Nanobody substitutions against primosomal replication protein N

The target is primosomal replication protein N from Chitinibacteraceae.

Target sequence: MTKSNRVLLYGTLIEKQTLRVTPAGIPVLELVVLHESEQLENDTPRRVTLEAPARASGPVAEALSKLQIGQELKVAGFLVSMGQKFRRRLVLHIEQYELLN

Starting nanobody, numbered sequentially along the chain: QVQLQESGGGLVQTGGSLRLSCKASGRTFNLYRRAWSRQAPGKQREFVASIRISDGSTYYSGSVKGRFTVSRDNAKETVYLQMNDLKPEDSAVYYCAAVLGVTSGGFLGLKEYWGRGTQVTVSS

Here is the predicted structure of the unmutated complex.
């Protein structure tokens, strides 16, 4: 049985680091997606604001690295920890994205 | 499954040159990159150079750029690392890697395959 771990998030690219590479030559991009919305909680609107630390690798990282700060986008992926020493620090691993106009 | 075998390592004097080869065998469907890394004693394995298969673009770490050239021969399933103007700090075990795209559950991922390495020693 495959356990689900999927996140879909609309937001704005507010920060990106310079591409780095793994020992195998896989490009990795670290970035931050700002999300602002209103969500219903018990039928009551609630403002939600967050800055999601995110990471992409391979072809997606290459493509995202070319985007300008301020680009609105929809990202899809799954949550991972920042590392084994930081299991409570979540990072959105982006598998796909779509530009919003 | 992909198997990789490096060759061409050895002892060379400072300022000298070597050419490493890495032959791939097995399935290379969805090949994304071929790469070279190195590991000196007491240090972590570090990226050296790669080729992106889709367009042949080459990439180099700052420490080797201008001195090393990565290339490929698709007919032989082989990539090369031409190392010129070698320095003692280039001494390491050199590993090649192949990175393939894989499909799992409707998502694409990447799978790394590594060779066993070849020793390069640069003497003063």
């Amino acid at each position: 049985m495959t356990k689900s771990n999927r996140v879909l998030l609309y937001g704005t690219l507010i920060e990106k680091q310079t591409l780095r590479v793994t020992p195998a030559g896989i490009p990795v991009l670290e970035l931050v997606v700002l999300h602002e919305s209103e969500q219903l909680e018990n039928d009551t609107p609630r403002r939600v604001t967050l800055e999601a630390p995110a990471r992409a690798s391979g072809p997606v990282a290459e493509a995202l690295s070319k985007l300008q700060i301020g680009q609105e986008l929809k990202v899809a992926g799954f949550l991972v920890s920042m590392g084994q020493k930081f299991r409570r620090r979540l990072v959105l691993h982006i598998e796909q994205y779509e530009l919003l106009n | 499954q992909v198997q990789l075998q490096e060759s061409g390592g050895g002892l060379v004097q400072t300022g000298g040159s070597l050419r490493l080869s890495c032959k791939a065998s097995g399935r290379t469907f969805n090949l994304y990159r071929r790469a070279w890394s190195r590991q000196a004693p007491g240090k972590q394995r570090e990226f050296v150079a790669s080729i992106r298969i889709s367009d042949g673009s080459t990439y180099y770490s700052g420490s080797v750029k201008g001195r090393f050239t990565v290339s490929r021969d698709n007919a032989k399933e082989t990539v090369y690392l031409q190392m010129n103007d070698l320095k003692p700090e280039d001494s390491a075990v050199y590993y090649c890697a192949a990175v393939l795209g894989v499909t799992s559950g409707g998502f694409l991922g990447l799978k790394e395959y590594w060779g066993r390495g070849t020793q390069v020693t640069v003497s003063s």

All structures, and all judgments of whether binding rises, falls or holds, come from computation rather than measurement.

Q: The first mutant is F29S/R33A, in the nanobody's CDR1. Phe29 has no steady target contact, while Arg33 hydrogen-bonds to the backbone of target Gly25, rests on Pro27 and forms a salt bridge with Glu62. Would you keep this mutant or drop it?

A: Drop it; predicted binding suffers. Ser29 makes no steady contact, and Ala33 only grazes target Ile26. The nanobody shifts, pulling its Tyr32 away from target Pro27, Gly58 and Pro59. Losing the arginine's polar anchoring is a plausible cause, but this pair cannot separate the substitutions.

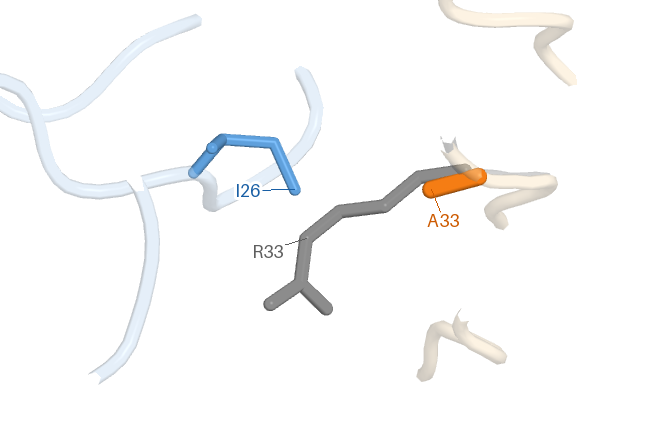
R33A near target Ile26, with the old binder laid onto the new pose; the old side chain is gray, the new one orange and the target blue. Dashes in these pictures mark polar contacts in a single prediction; some don't hold up in repeat predictions, and the text doesn't count them.

Q: R52Y replaces a CDR2 arginine that lies against target Glu62 and forms a salt bridge with it. Is binding improved over the parent sequence, the best design so far?

A: No, predicted binding declines sharply, and no reliable pose emerges. Tyrosine is neutral, so the result suggests that Glu62 needs a positive partner here.

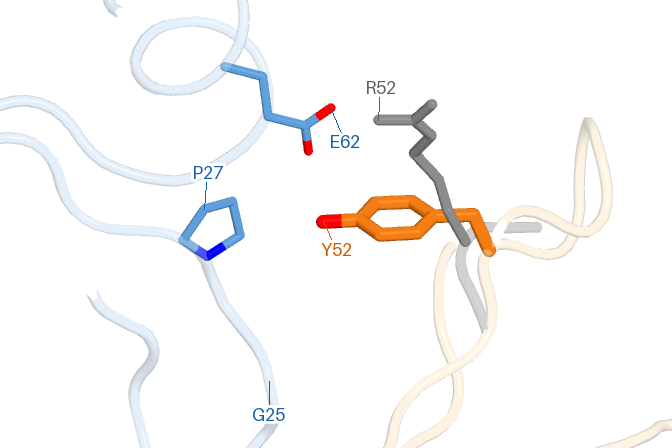
R52Y laid onto the earlier pose, with target Gly25, Pro27 and Glu62.

Q: R33Y changes only the CDR1 arginine that touches target Gly25, Pro27 and Glu62. Can it be regarded as beneficial?

A: No, it is predicted to be detrimental. Tyr33 settles against target Ile26, and the shifted nanobody again loses Tyr32's contacts with target Pro27, Gly58 and Pro59, despite gaining others. Both small and aromatic replacements accompany a shift, suggesting that arginine's charge and hydrogen bonding hold the pose.

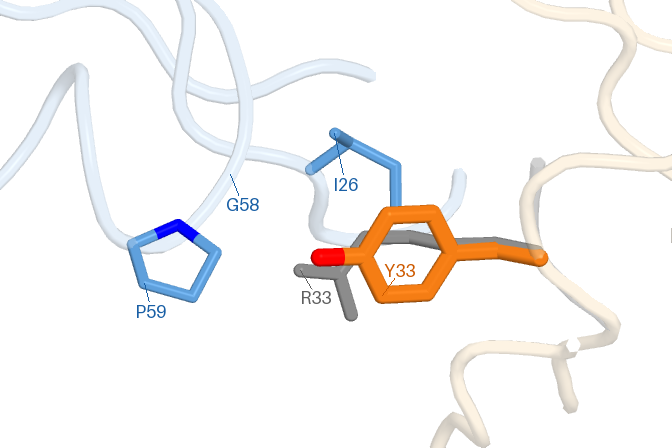
R33Y with target Ile26, Gly58 and Pro59, the old binder laid onto the new pose.

Q: Leu110 in CDR3 sits against target Ile26. Should L110F go into an affinity-maturation round?

A: No; it seems to undermine modelled binding. Phe110 keeps Ile26 and also reaches target Gly58 and Pro59, so the contacts do not explain the decline. The rigid ring may fit less comfortably than leucine.

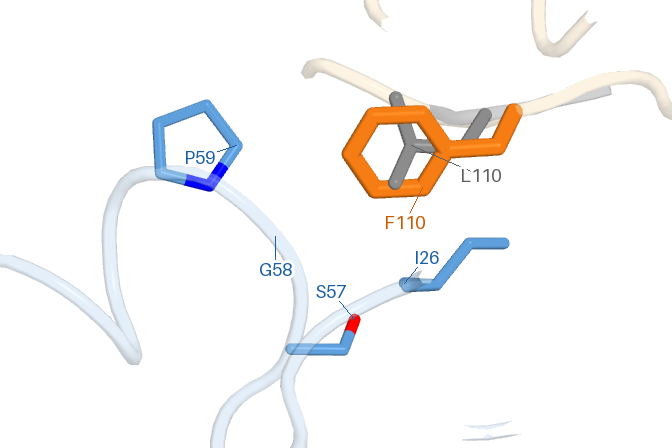
L110F with target Ile26, Ser57, Gly58 and Pro59.

Q: Glu112 in CDR3 lies against target Ala24 and Ile26. Would E112I be considered an affinity-maturing change?

A: Yes, predicted affinity rises, and this mutant becomes the parent sequence. Ile112 touches the same residues. Their side chains are nonpolar, so isoleucine probably suits them better than a carboxylate, which is costly to shield from water.

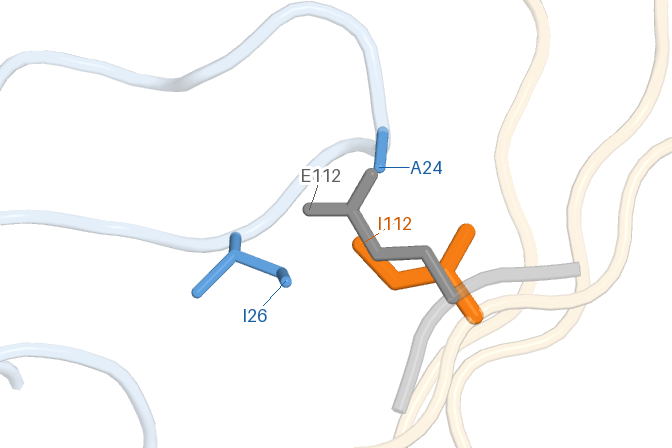
E112I with target Ala24 and Ile26.

Q: Tyr32 in CDR1 covers target Pro27, Gly58 and Pro59 and hydrogen-bonds to Glu62. If Y32V were made, would binding suffer?

A: Yes, predicted binding suffers badly, with no dependable pose. Valine has neither the reach to span that surface nor a hydroxyl for Glu62, and either loss could matter.

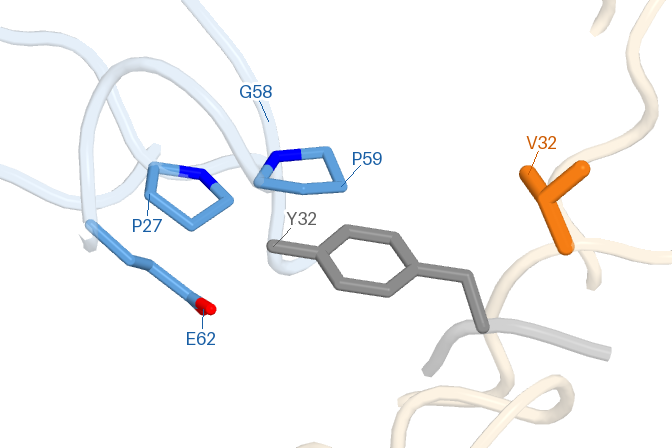
Y32V with target Pro27, Gly58, Pro59 and Glu62.

Q: Y32Q/Y59I replaces that same tyrosine along with Tyr59 in CDR2, which in the parent sequence rests on target Leu19, Val21 and Pro27 and also hydrogen-bonds to Glu62. Keep it or drop it?

A: Drop it; computed binding is far weaker, and the nanobody cannot be placed with confidence. Both rings and both hydroxyls disappear together, so neither substitution can be blamed alone.

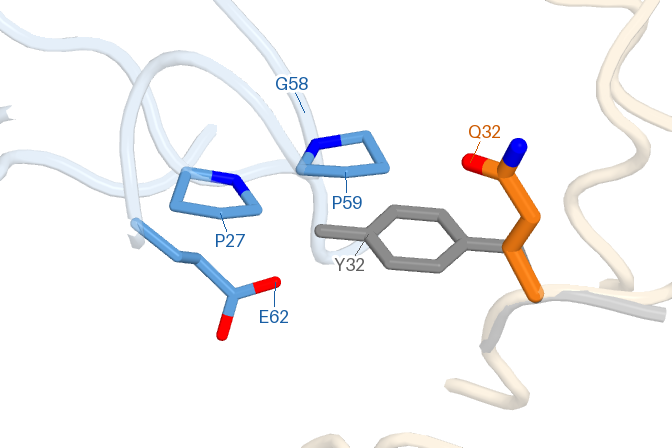
Y32Q laid onto the earlier pose, with target Pro27, Gly58, Pro59 and Glu62.

Q: L110P puts proline in place of the CDR3 leucine that touches target Ile26. Does it bind better than the parent sequence?

A: No, predicted binding declines steeply. Pro110 still touches Ile26, but the nanobody's Phe107 loses target Arg6. Proline restricts the backbone and may distort the loop. Together with L110F, this suggests that position 110 needs a good fit as well as a nonpolar side chain.

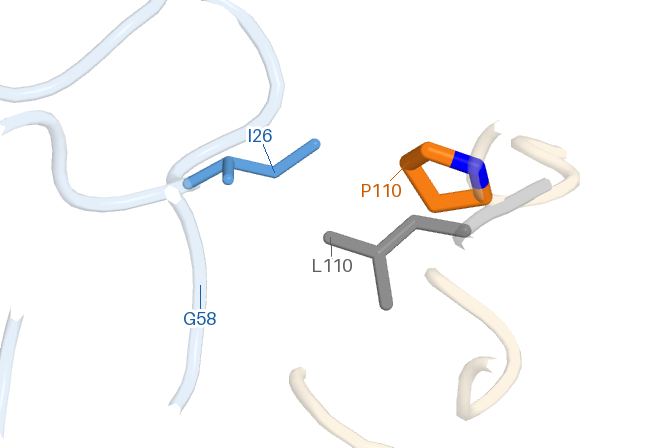
L110P with target Ile26 and Gly58.

Q: G101D/L108Q changes two CDR3 residues, neither of which has a steady target contact. Can the pair be regarded as beneficial?

A: Yes, it is predicted to be beneficial, and it joins E112I in the parent sequence. Asp101 has no steady contact either, but Gln108 hydrogen-bonds to the backbone of target Ser57 and Val60 and nestles against Val60. An amide can make bonds that leucine cannot, which offers a likely explanation, although Asp101 could contribute through loop shape and neither substitution is tested alone.

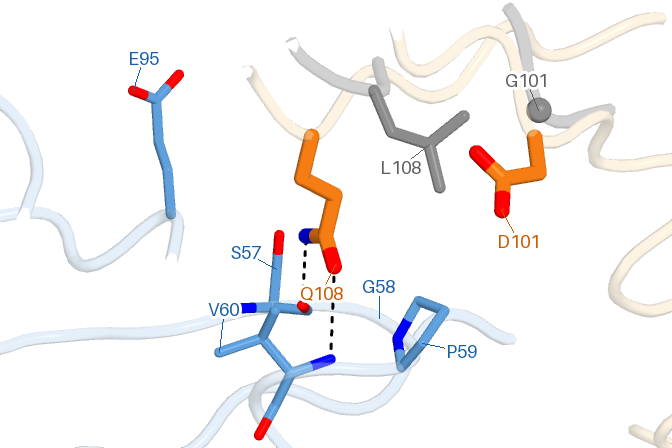
L108Q and G101D with target Ser57, Gly58, Pro59, Val60 and Glu95.

Q: Y59F removes the hydroxyl from the CDR2 tyrosine that lies on target Leu19, Val21 and Pro27 and bonds to Glu62. Should it go into the maturation round?

A: It is optional; predicted binding seems unaffected, and the parent sequence keeps Tyr59. Phe59 preserves the nonpolar contacts, while the nanobody's Gln108 gains contact with target Glu95. This particular hydrogen bond to Glu62 appears dispensable.

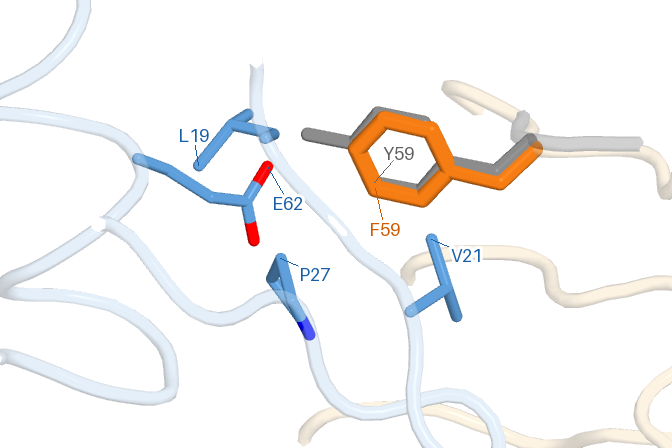
Y59F with target Leu19, Val21, Pro27 and Glu62.

Q: Gly106 in CDR3 hydrogen-bonds through its backbone to target Gln96. Would G106H mature affinity?

A: No, computed affinity stays about flat, so Gly106 remains. His106 only brushes target Arg6, Glu95 and Gln96. The nanobody's Gln108 loses its bond to target Val60 but gains a backbone bond to Glu95, while its Phe107 lets go of Glu95. The loop seems to exchange contacts without net benefit.

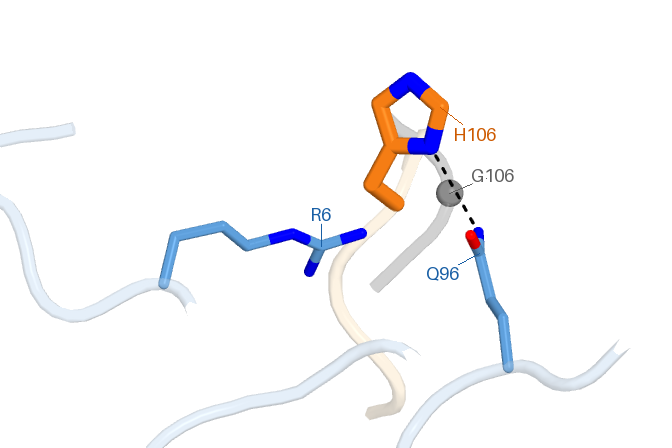
G106H with target Arg6 and Gln96.

Q: Y32F keeps the CDR1 ring that covers target Pro27, Gly58 and Pro59 but removes the hydroxyl bonded to Glu62. Would binding suffer?

A: Yes, predicted binding suffers greatly. Phe32 retains the packing and touches Glu62, yet cannot hydrogen-bond to it. A ring alone appears insufficient here. The same small change is tolerated at nanobody position 59, so hydrogen bonds to a single target residue can differ widely in value.

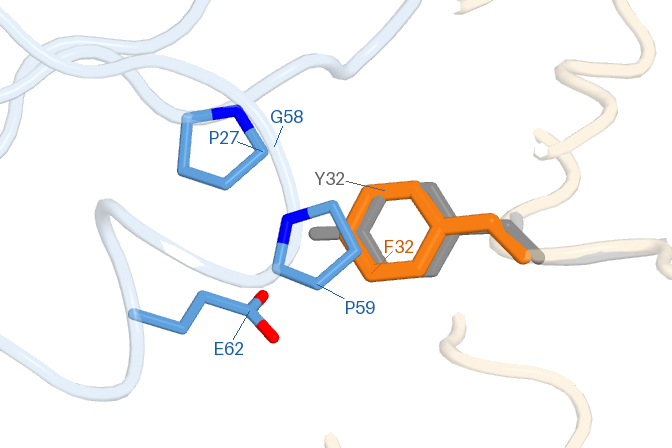
Y32F with target Pro27, Gly58, Pro59 and Glu62.

Q: S50I/Y59H alters CDR2 twice. Ser50 sits against target Gly25 and hydrogen-bonds to its backbone, while Tyr59 contacts target Leu19, Val21, Pro27 and Glu62. Would you keep this mutant?

A: Drop it; predicted binding is much weaker, and no trustworthy pose is found. Isoleucine may crowd Gly25 while forfeiting the hydrogen bond, and histidine may be too polar for the patch under Tyr59. Their separate effects are unknown.

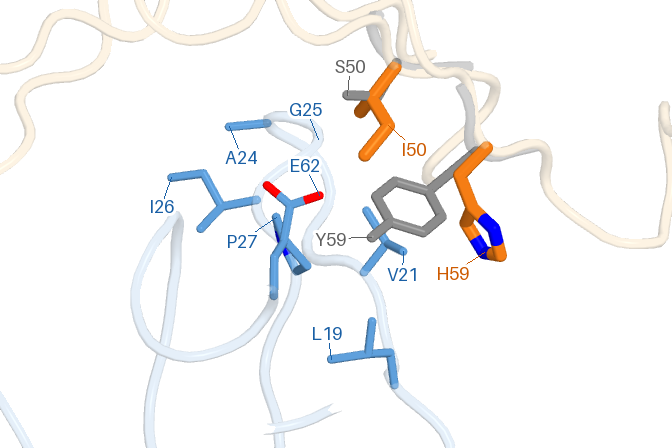
Y59H and S50I laid onto the earlier pose, with target Leu19, Val21, Ala24, Gly25, Ile26, Pro27 and Glu62.

Q: Y32N/Q108M replaces the CDR1 tyrosine touching target Pro27, Gly58, Pro59 and Glu62, and the CDR3 glutamine bonded to the backbone of target Ser57 and Val60. Does it improve on the parent sequence?

A: No, predicted binding falls a long way, leaving the pose uncertain. Asparagine is probably too short to stand in for tyrosine, and methionine lacks glutamine's amide. Since changes at position 32 alone are so costly, this says little about Q108M.

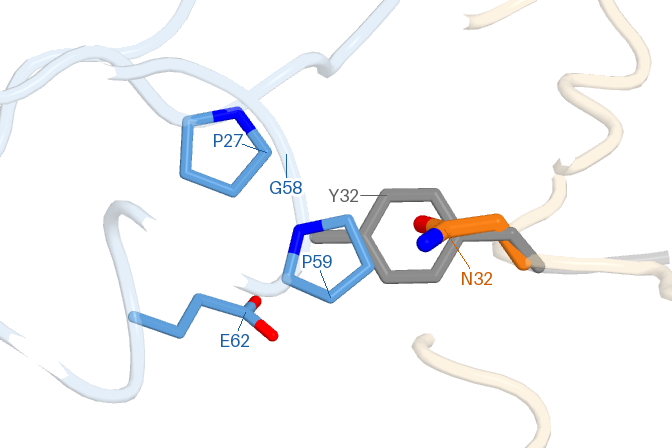
Y32N with target Pro27, Gly58, Pro59 and Glu62.

Q: Ile112 in CDR3 lies against target Ala24 and Ile26. Can I112F be regarded as beneficial?

A: No, it is computed to be detrimental. Phe112 keeps Ala24 but loses Ile26. A compact, branched side chain apparently fits this spot better than a broad, flat ring.

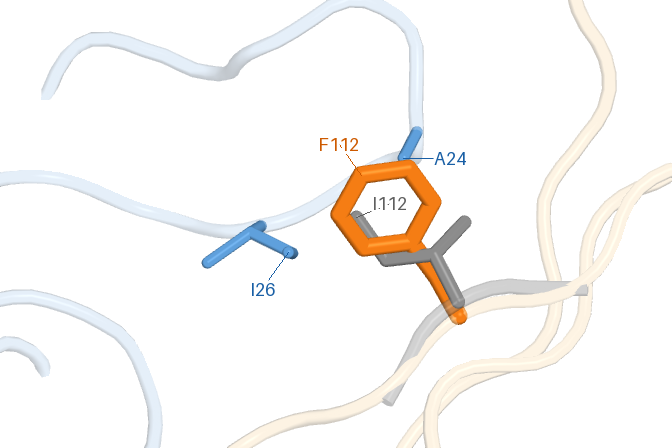
I112F with target Ala24 and Ile26.

Q: Y32R places a positive charge where the CDR1 tyrosine covers target Pro27, Gly58 and Pro59 and bonds to Glu62. Should it go into the maturation round?

A: No; it seems to undermine predicted binding severely, and no convincing pose results. Arginine could pair with Glu62 in principle, but the nanobody's Arg33 and Arg52 already do. Taken together, the mutants suggest that this position needs both tyrosine's ring and its hydroxyl.

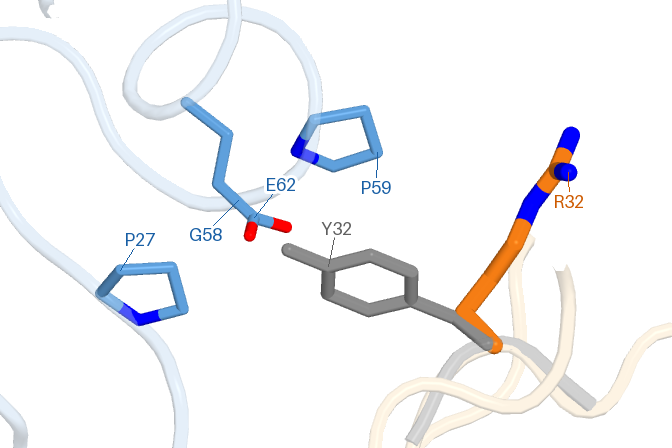
Y32R laid onto the earlier pose, with target Pro27, Gly58, Pro59 and Glu62.

The best design overall carries G101D/L108Q/E112I. It is predicted to bind far better than the starting nanobody, with moderate confidence in the modelled interface.

Final sequence: QVQLQESGGGLVQTGGSLRLSCKASGRTFNLYRRAWSRQAPGKQREFVASIRISDGSTYYSGSVKGRFTVSRDNAKETVYLQMNDLKPEDSAVYYCAAVLDVTSGGFQGLKIYWGRGTQVTVSS

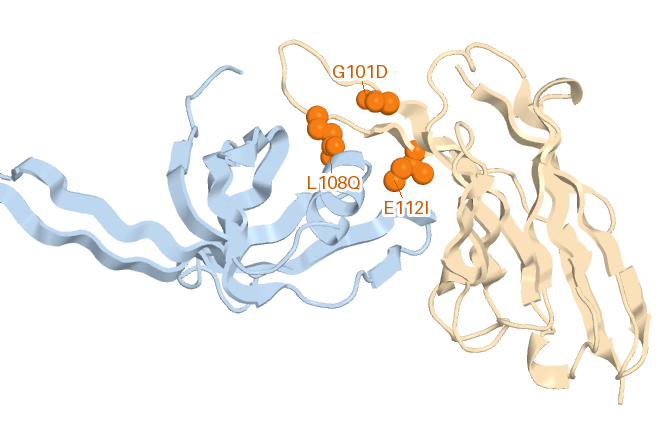
The final complex, with the target pale blue, the binder pale orange and the side chains that differ from the start shown as orange spheres.

The predictions favor a binder that surrounds target Glu62 with arginines at positions 33 and 52 and a tyrosine at 32, whose ring also covers target Pro27, Gly58 and Pro59. Binder position 59 accepts tyrosine or phenylalanine over target Leu19, Val21 and Pro27. Around target Ala24 and Ile26, medium-sized aliphatic side chains do best, namely the binder's Leu110 and Ile112. Its Gln108, favored together with Asp101, supplies an amide for the target backbone at Ser57 and Val60.

The binder's Ser37, Phe47, Ser50 and Trp114 also line the target stretch from Val21 to Gly25, its Val99 meets target Ile26, and its Phe107 meets target Arg6 and Glu95, though none is tested alone. The predictions argue against replacing the binder's Tyr32, Arg33 or Arg52, against phenylalanine at 110 or 112, against proline at 110, and against returning to glutamate at 112.